A binder for this site on a CheW-like domain-containing protein from Planctomycetia faced a mixed chemical problem. Exposed strand backbone offered hydrogen bonds, while hydrophobic side chains lay beside charged ones that are costly to bury without a partner.

Target sequence: MLLLTFQAAGQLYAVDAARIVEVVPRVNLRPLPHAPAFLAGVFEYRGDVVSVVDLGVLLGADPSSDRLNTRIILVDRAAPASTDVAEECDAEASSGPSSRASKPRRRSLLGLIAEQVSDLSSVDPETLIASPVQLPRAPYLGRLAETEHGMAQLITVEKVLEESLAG

Starting minibinder, 63 residues: SELERIKKEYEEIFKKGYGPNVEVEILRDDYGNIYVAAFKLRDPKDDNWPYGNRQFLLFRRLN

Predicted structure:
Amino acid sequence: MLLLTFQAAGQLYAVDAARIVEVVPRVNLRPLPHAPAFLAGVFEYRGDVVSVVDLGVLLGADPSSDRLNTRIILVDRAAPASTDVAEECDAEASSGPSSRASKPRRRSLLGLIAEQVSDLSSVDPETLIASPVQLPRAPYLGRLAETEHGMAQLITVEKVLEESLAG
Amino acid sequence: SELERIKKEYEEIFKKGYGPNVEVEILRDDYGNIYVAAFKLRDPKDDNWPYGNRQFLLFRRLN
Repeated sequence: MLLLTFQAAGQLYAVDAARIVEVVPRVNLRPLPHAPAFLAGVFEYRGDVVSVVDLGVLLGADPSSDRLNTRIILVDRAAPASTDVAEECDAEASSGPSSRASKPRRRSLLGLIAEQVSDLSSVDPETLIASPVQLPRAPYLGRLAETEHGMAQLITVEKVLEESLAG
Repeated sequence: SELERIKKEYEEIFKKGYGPNVEVEILRDDYGNIYVAAFKLRDPKDDNWPYGNRQFLLFRRLN
């Protein structure tokens, strides 16, 4: 699987590239009054309004720096994972003899502010290490990957703000 | 090939905007996803390089 590595809250994380729509520069965000501090704001992406999470704040640190290496990682939380054989919801858009009638797959776009967005790493999914601690308040923290940049924890993007999406 | 043409088009665009120290790669994973990535490489004459190995300019899924 291909991973994009970056830092947040002073630690190394990664996202599955199959979930990434685009990595964009940090743009000006429209603030959301009364939103949780980790919701940095919204921006327009190709006609869609996209919420942006500051991963530094989400992980309990100060707001991410707006320095040169900071990026917004635009993800689709409904996209199929590299190792996942998504059933009806995610697979309908891609294949099959009847694809002419298919409508666009439902997307769940979310921006993630990350620092020091670094190189891509190829990792064998079978070498991923289970996290020694499972945190009920951070369900988006996944398995660990050994990369050439160090040990990175995967962010399971479909679980970021999962409860707020259900509301 | 089609991917080589896309790579060269992105190279020309980014070299025009960022100079000759640009690398564009077409990447594939084991699941048929295809990506384009563009990076600015350190110019040896640039003493103010803040990006470590290379600067991310673009990462985008093509399919």

All structures and binding effects described here were computed, not measured. Each step mutated the parent, meaning the best binder design so far.

Step 1 made Phe59Leu in the binder's third strand, where phenylalanine touched target Ala17, Ile20, Val23 and Leu120 and paired with the Val23 backbone. Predicted binding was much stronger, and the variant became the parent. Leucine kept all but the Ala17 contact, while binder Phe39 and Gln55 gained contacts with target Asp119 and Asn69, respectively. The smaller side chain may have let this particular parent settle more closely.

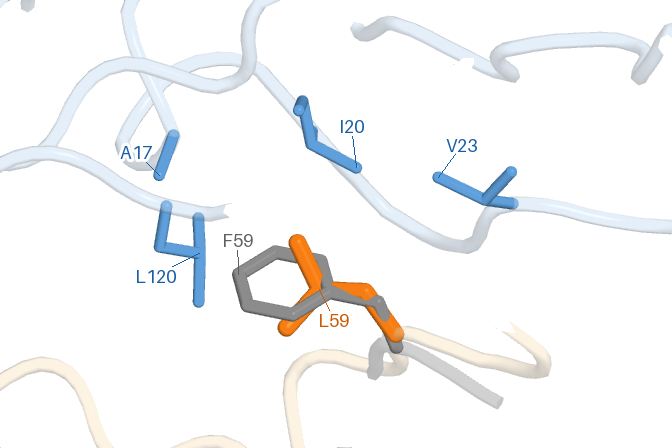
Phe59Leu, with the old side chain gray, the new one orange, and target Ala17, Ile20, Val23 and Leu120 blue. In every panel, a dashed line is a polar contact in that particular model; some don't hold up in repeat predictions, and the text doesn't count them.

Step 2, Arg54Leu, replaced a loop arginine that formed a salt bridge with target Asp119. The predicted loss was large. The variant could not be placed reliably, plausibly because leucine offered the carboxylate no partner.

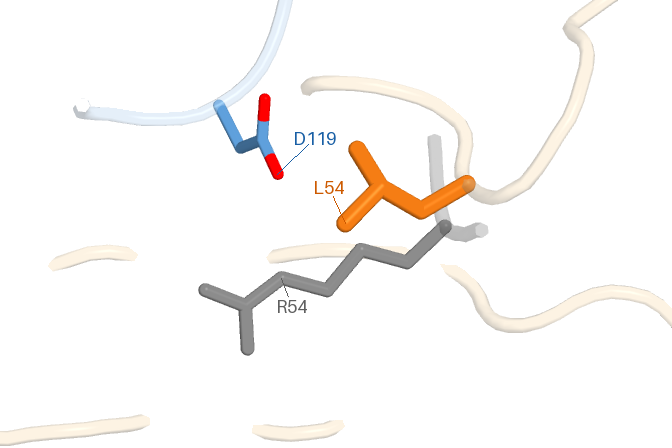
Arg54Leu beside target Asp119.

In step 3, Tyr35Arg changed a second-strand residue that lay against target Leu2 and Ala17 and hydrogen-bonded to the Ala17 and Ala18 backbone. Predicted binding was far weaker. No dependable arrangement emerged, but a flexible, charged side chain probably suited this nonpolar patch poorly.

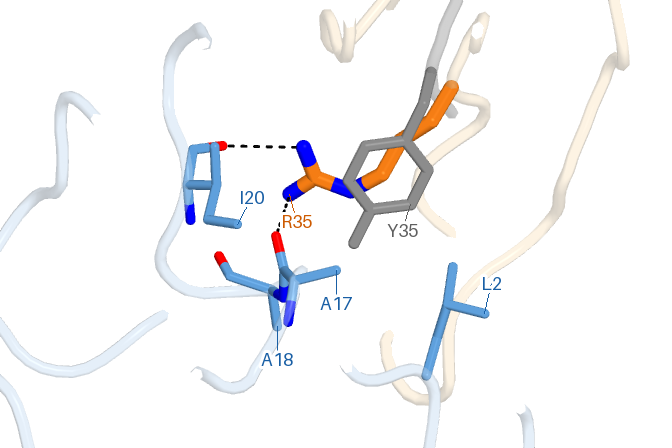
Tyr35Arg with target Leu2, Ala17, Ala18 and Ile20.

Step 4 introduced Asp29Tyr in the first strand, where aspartate only grazed target Leu2. It was predicted to weaken binding greatly. The binder's position became uncertain, so crowding by the larger ring is only a possible explanation.

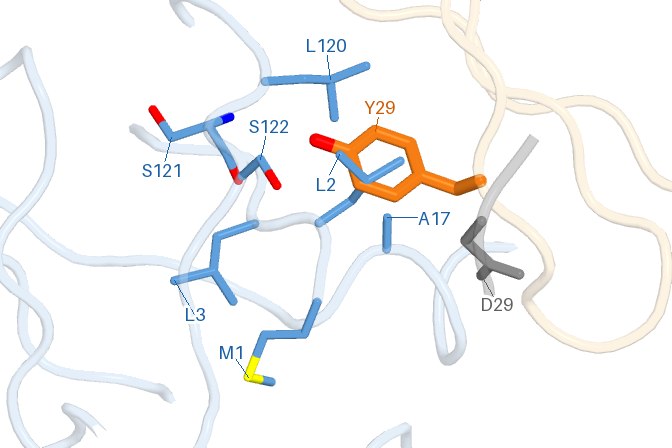
Asp29Tyr, overlaid on the parent's pose, near target Met1, Leu2 and Leu120.

Step 5 combined Tyr35Phe/Asn53Lys. The tyrosine met target Leu2, Ala17 and Ala18, whereas the loop asparagine had no lasting target contact. Predicted binding was stronger, and both mutations were carried forward. Phenylalanine gave up the hydrogen bonds but still covered Leu2 and Ala17, suggesting that the ring mattered more than its hydroxyl. Lys53 found no steady partner. Elsewhere, binder Asp30 bonded to the target Met1 backbone and binder Tyr31 left target Val85. Neither mutation can be credited alone.

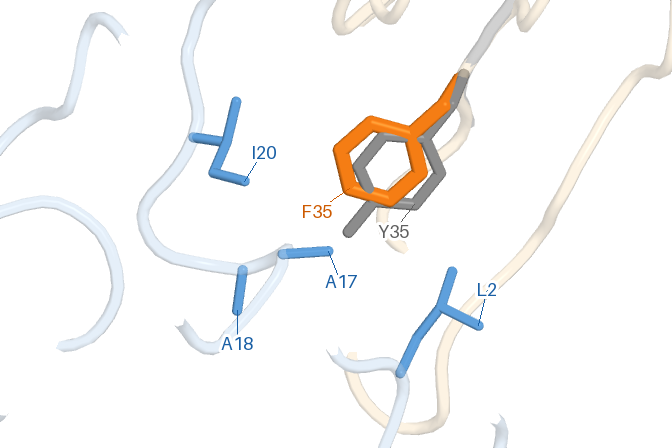
Tyr35Phe with target Leu2, Ala17, Ala18 and Ile20.

Step 6, Arg60Tyr, altered a third-strand arginine resting against target Glu22, close to the like charge of target Arg46. A large predicted loss followed. Tyrosine still touched Glu22, and binder Leu57 gained a backbone bond to target Arg71, but binder Arg61 lost its packing against target Val21. Attraction to the glutamate may have outweighed any repulsion from Arg46.

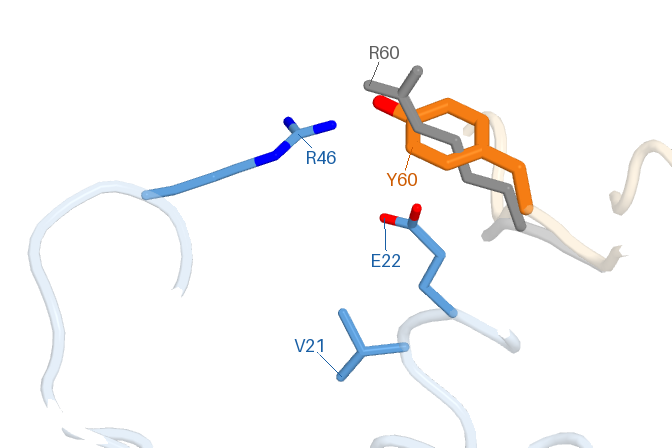
Arg60Tyr near target Val21, Glu22 and Arg46.

Step 7 paired Tyr31Asn/Asn33Thr. The loop tyrosine leaned on target Ala18, which the second-strand asparagine only brushed. Predicted binding was weaker. Asn31 skimmed target Ala81 and Ser82, Thr33 made no steady contact, and binder Asp29 settled against target Leu2. This pair alone could not show which mutation was responsible.

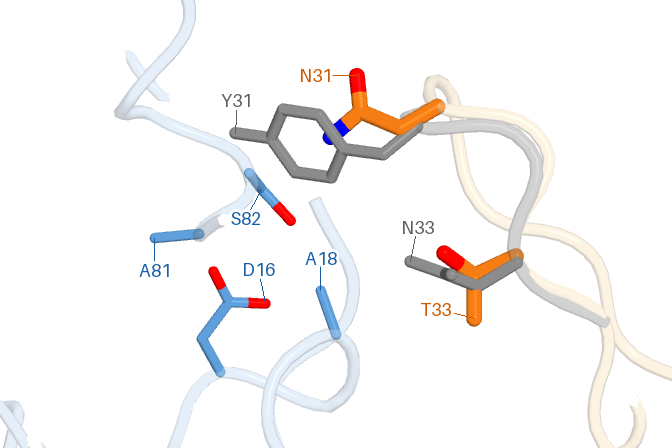
Tyr31Asn/Asn33Thr with target Asp16, Ala18, Ala81 and Ser82.

Step 8 made Tyr31Asn by itself, again removing the ring from target Ala18. Predicted binding was about the same, and the parent stayed. Asparagine hydrogen-bonded to the target Ala81 backbone, perhaps compensating for lost packing. The preceding loss therefore pointed to Asn33Thr or to the combination.

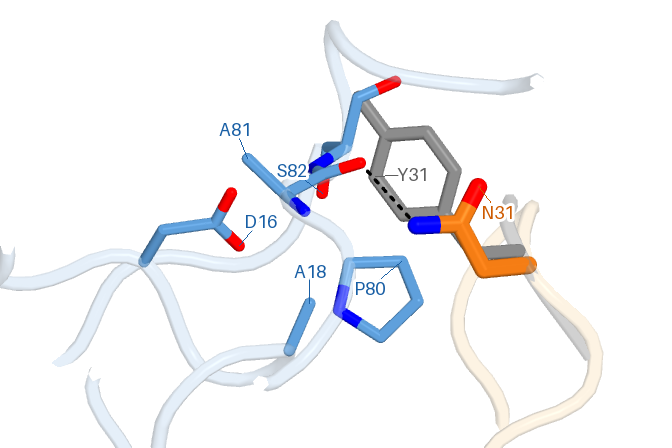
Tyr31Asn near target Ala18, Ala81 and Ser82.

In step 9, Phe39Asn replaced a second-strand ring lying against target Asp119. The mutation was predicted to weaken binding. Asparagine hardly reached Asp119, binder Gln55 lost its bond to target Asn69, and binder Phe56 traded packing against target Leu4 for Arg71. The ring's bulk may have supported these neighbouring contacts.

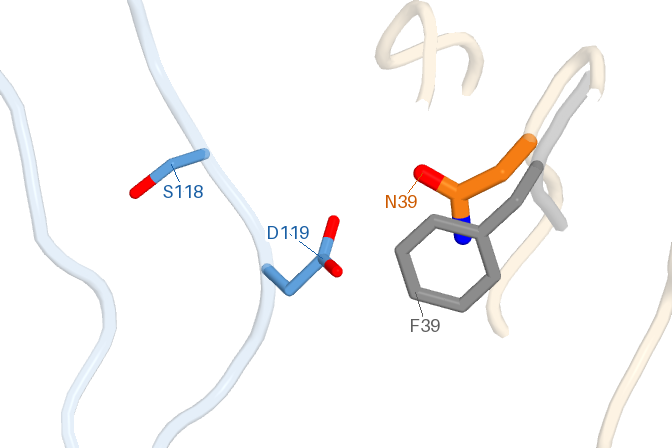
Phe39Asn beside target Ser118 and Asp119.

Step 10, Leu59Lys, changed the residue seated among target Ile20, Val23 and Leu120. The result was a large predicted loss. No reliable complex was obtained, consistent with the cost of burying a charge among hydrocarbon side chains.

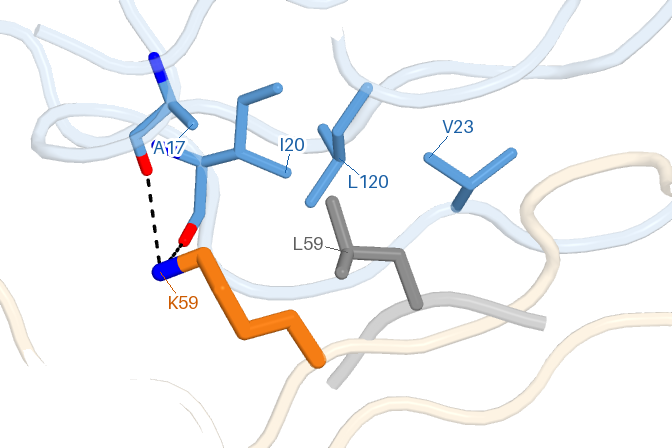
Leu59Lys with target Ala17, Ile20, Val23 and Leu120.

Step 11 joined Leu59Ile/Arg61Lys. Leucine occupied that same patch, while arginine touched target Val21 and bonded to the backbone there and at target Ala18. Predicted binding was much weaker. Both replacements kept their hydrogen bonds, but Ile59 lost target Ile20 and Lys61 lost the Val21 packing. The bond from binder Asp30 to target Met1 also disappeared. Backbone pairing apparently needed side-chain fit as well, though the mutations' effects were not separated.

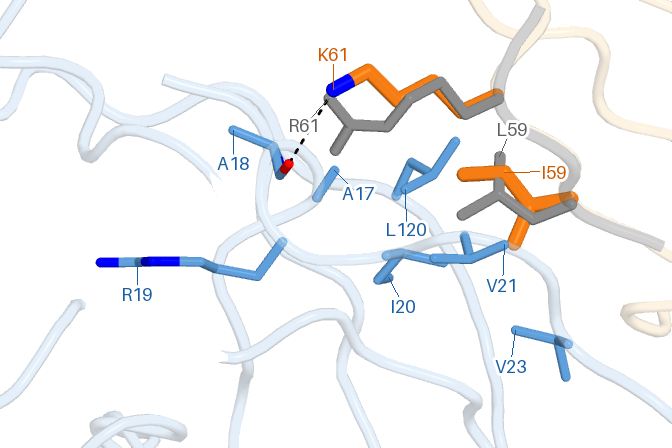
Leu59Ile/Arg61Lys with target Ala18, Ile20, Val21, Val23 and Leu120.

Step 12 made Leu58Tyr in the third strand, where leucine had only glancing contact with target Glu22 and Val23. This brought a predicted gain and a new parent. Tyrosine lay against Glu22 and hydrogen-bonded to it, and the binder Leu57 backbone bonded to target Arg71. A longer side chain with a polar tip probably suited the glutamate better.

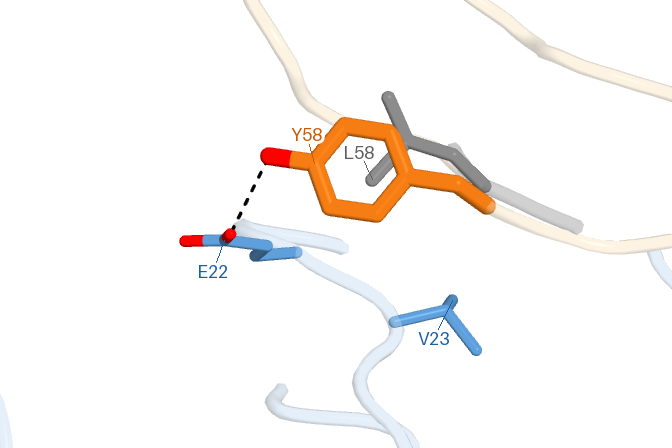
Leu58Tyr beside target Glu22 and Val23.

Step 13, Leu59Phe, restored the starting residue where leucine touched target Ile20, Val23 and Leu120. Predicted binding barely changed, so leucine stayed. The ring regained target Ala17 and binder Leu27 reached target Leu2, but binder Leu57 lost its bond to target Arg71. Leucine's large advantage in step 1 thus seemed to depend on the surrounding sequence.

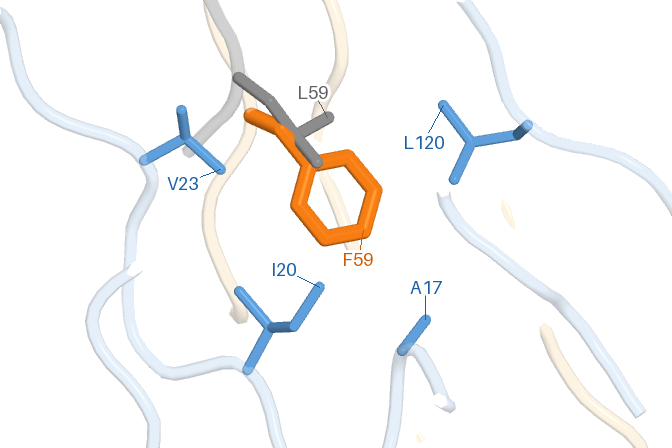
Leu59Phe among target Ala17, Ile20, Val23 and Leu120.

In step 14, Phe56Ile replaced a third-strand residue whose ring touched target Leu4, Val23, Val117 and Ser118 and whose backbone bonded to target Asn69 and Arg71. Predicted binding was weaker. Isoleucine retained only Val117 and Ser118, pairing with the latter's backbone, and binder Pro50 and Tyr51 shifted toward target Gln116. The shorter, branched side chain probably could not span the patch.

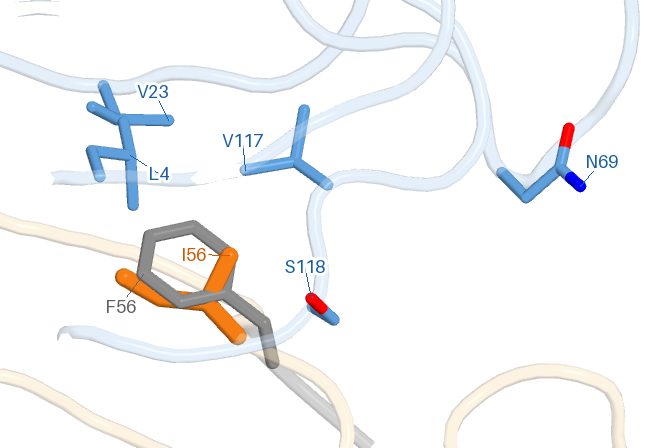
Phe56Ile with target Leu4, Val23, Asn69, Val117 and Ser118.

Step 15 introduced Tyr31Asp, at a tyrosine that in this parent rested on target Ser82. The predicted effect was negligible, and the mutation was not kept. Aspartate held no steady contact, suggesting that this loop side chain contributed little.

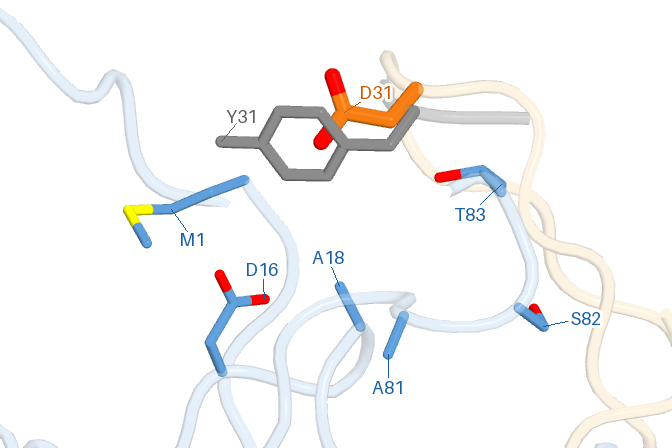
Tyr31Asp near target Ala18, Ala81, Ser82 and Thr83.

Step 16 applied Leu59Lys to the newer parent, whose leucine still met target Ile20, Val23 and Leu120. Predicted binding was again far weaker. The binder had no trustworthy placement, and buried charge remained the likely cause.

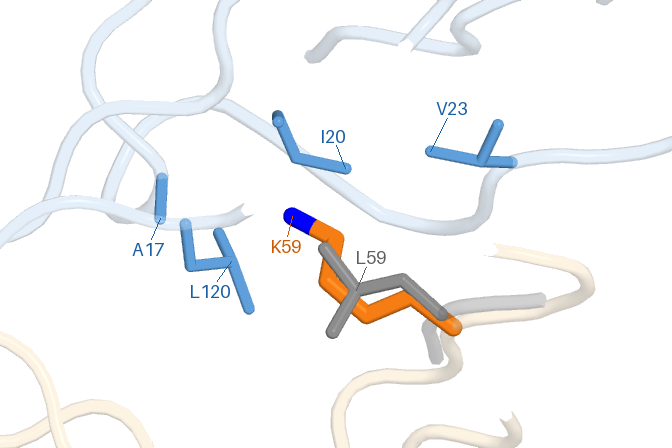
Leu59Lys, overlaid on the parent's pose, with target Ile20, Val23 and Leu120.

Step 17, Tyr58His, exchanged the ring that touched and hydrogen-bonded to target Glu22. Predicted binding held roughly level, leaving the parent in place. Histidine preserved both interactions and bonded to the target Val23 backbone, although binder Leu27 and Leu57 lost their contacts with target Leu120 and Arg71. Either polar ring seemed able to serve the glutamate.

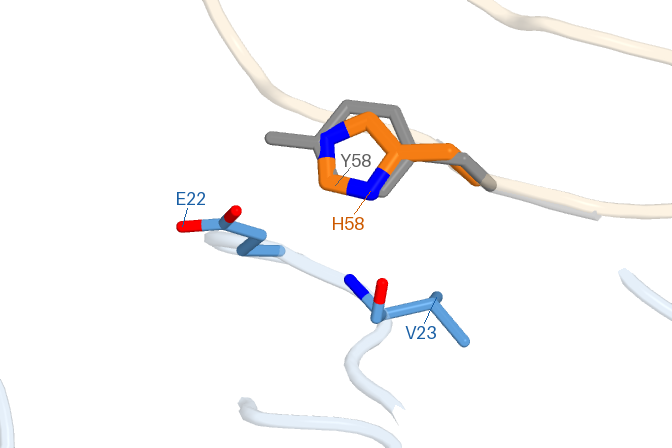
Tyr58His beside target Glu22 and Val23.

Step 18 made Phe39Ala at the ring covering target Asp119. There was a predicted loss. Alanine scarcely touched Asp119, and binder Leu27 and Leu57 again lost their target contacts. Since polar asparagine and nonpolar alanine both fell short, the missing ring was the likeliest cause.

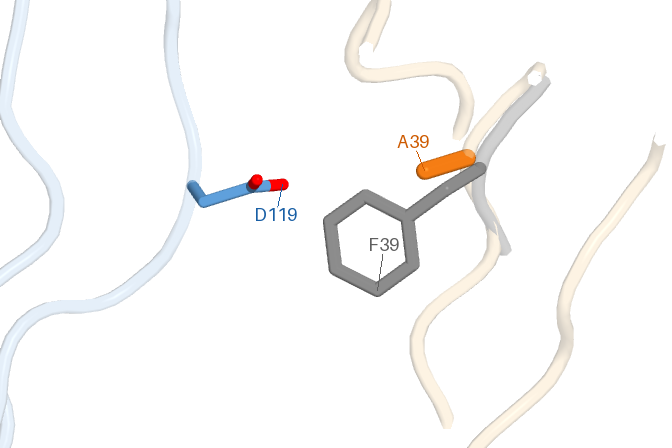
Phe39Ala beside target Asp119.

The best design overall came from step 12 and carried Tyr35Phe/Asn53Lys/Leu58Tyr/Phe59Leu. Its predicted binding was much stronger than that of the start, and its interface was modelled with confidence.

Final sequence: SELERIKKEYEEIFKKGYGPNVEVEILRDDYGNIFVAAFKLRDPKDDNWPYGKRQFLYLRRLN

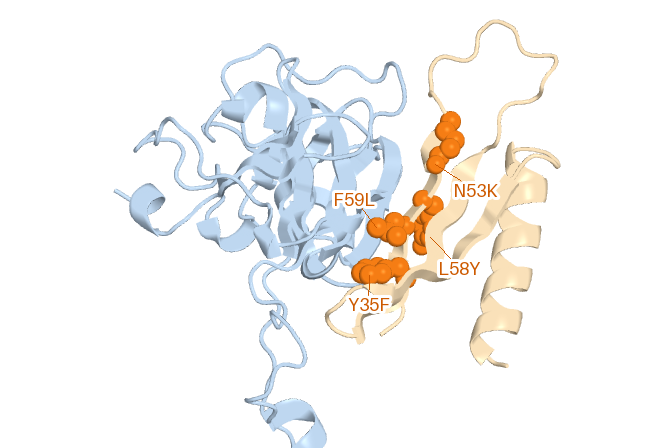
The final complex, with the target pale blue, the binder pale orange, and side chains that differ from the start as orange spheres.

Taken together, the predictions favored a binder strand paired with the backbone of target Val21 and Val23, with side chains matched to each neighbouring patch. On the hydrophobic surface, that meant binder Phe56 across target Leu4, Val23 and Val117, and binder Leu59 against target Ile20, Val23 and Leu120, with phenylalanine comparable there only in the later parent. Aromatic rings were also preferred at binder position 35, over target Leu2 and Ala17, and at position 39, over target Asp119. The target's acids were best served by binder Arg54 at Asp119, and by binder Arg60 plus tyrosine or histidine at position 58 beside Glu22.

Binder position 31 tolerated small polar residues. The predictions disfavored positive charge at binder positions 35 and 59, smaller side chains at 39 and 56, tyrosine at 29, the Leu59Ile/Arg61Lys and Tyr31Asn/Asn33Thr pairs, and uncharged replacements for the arginines facing the target's acids.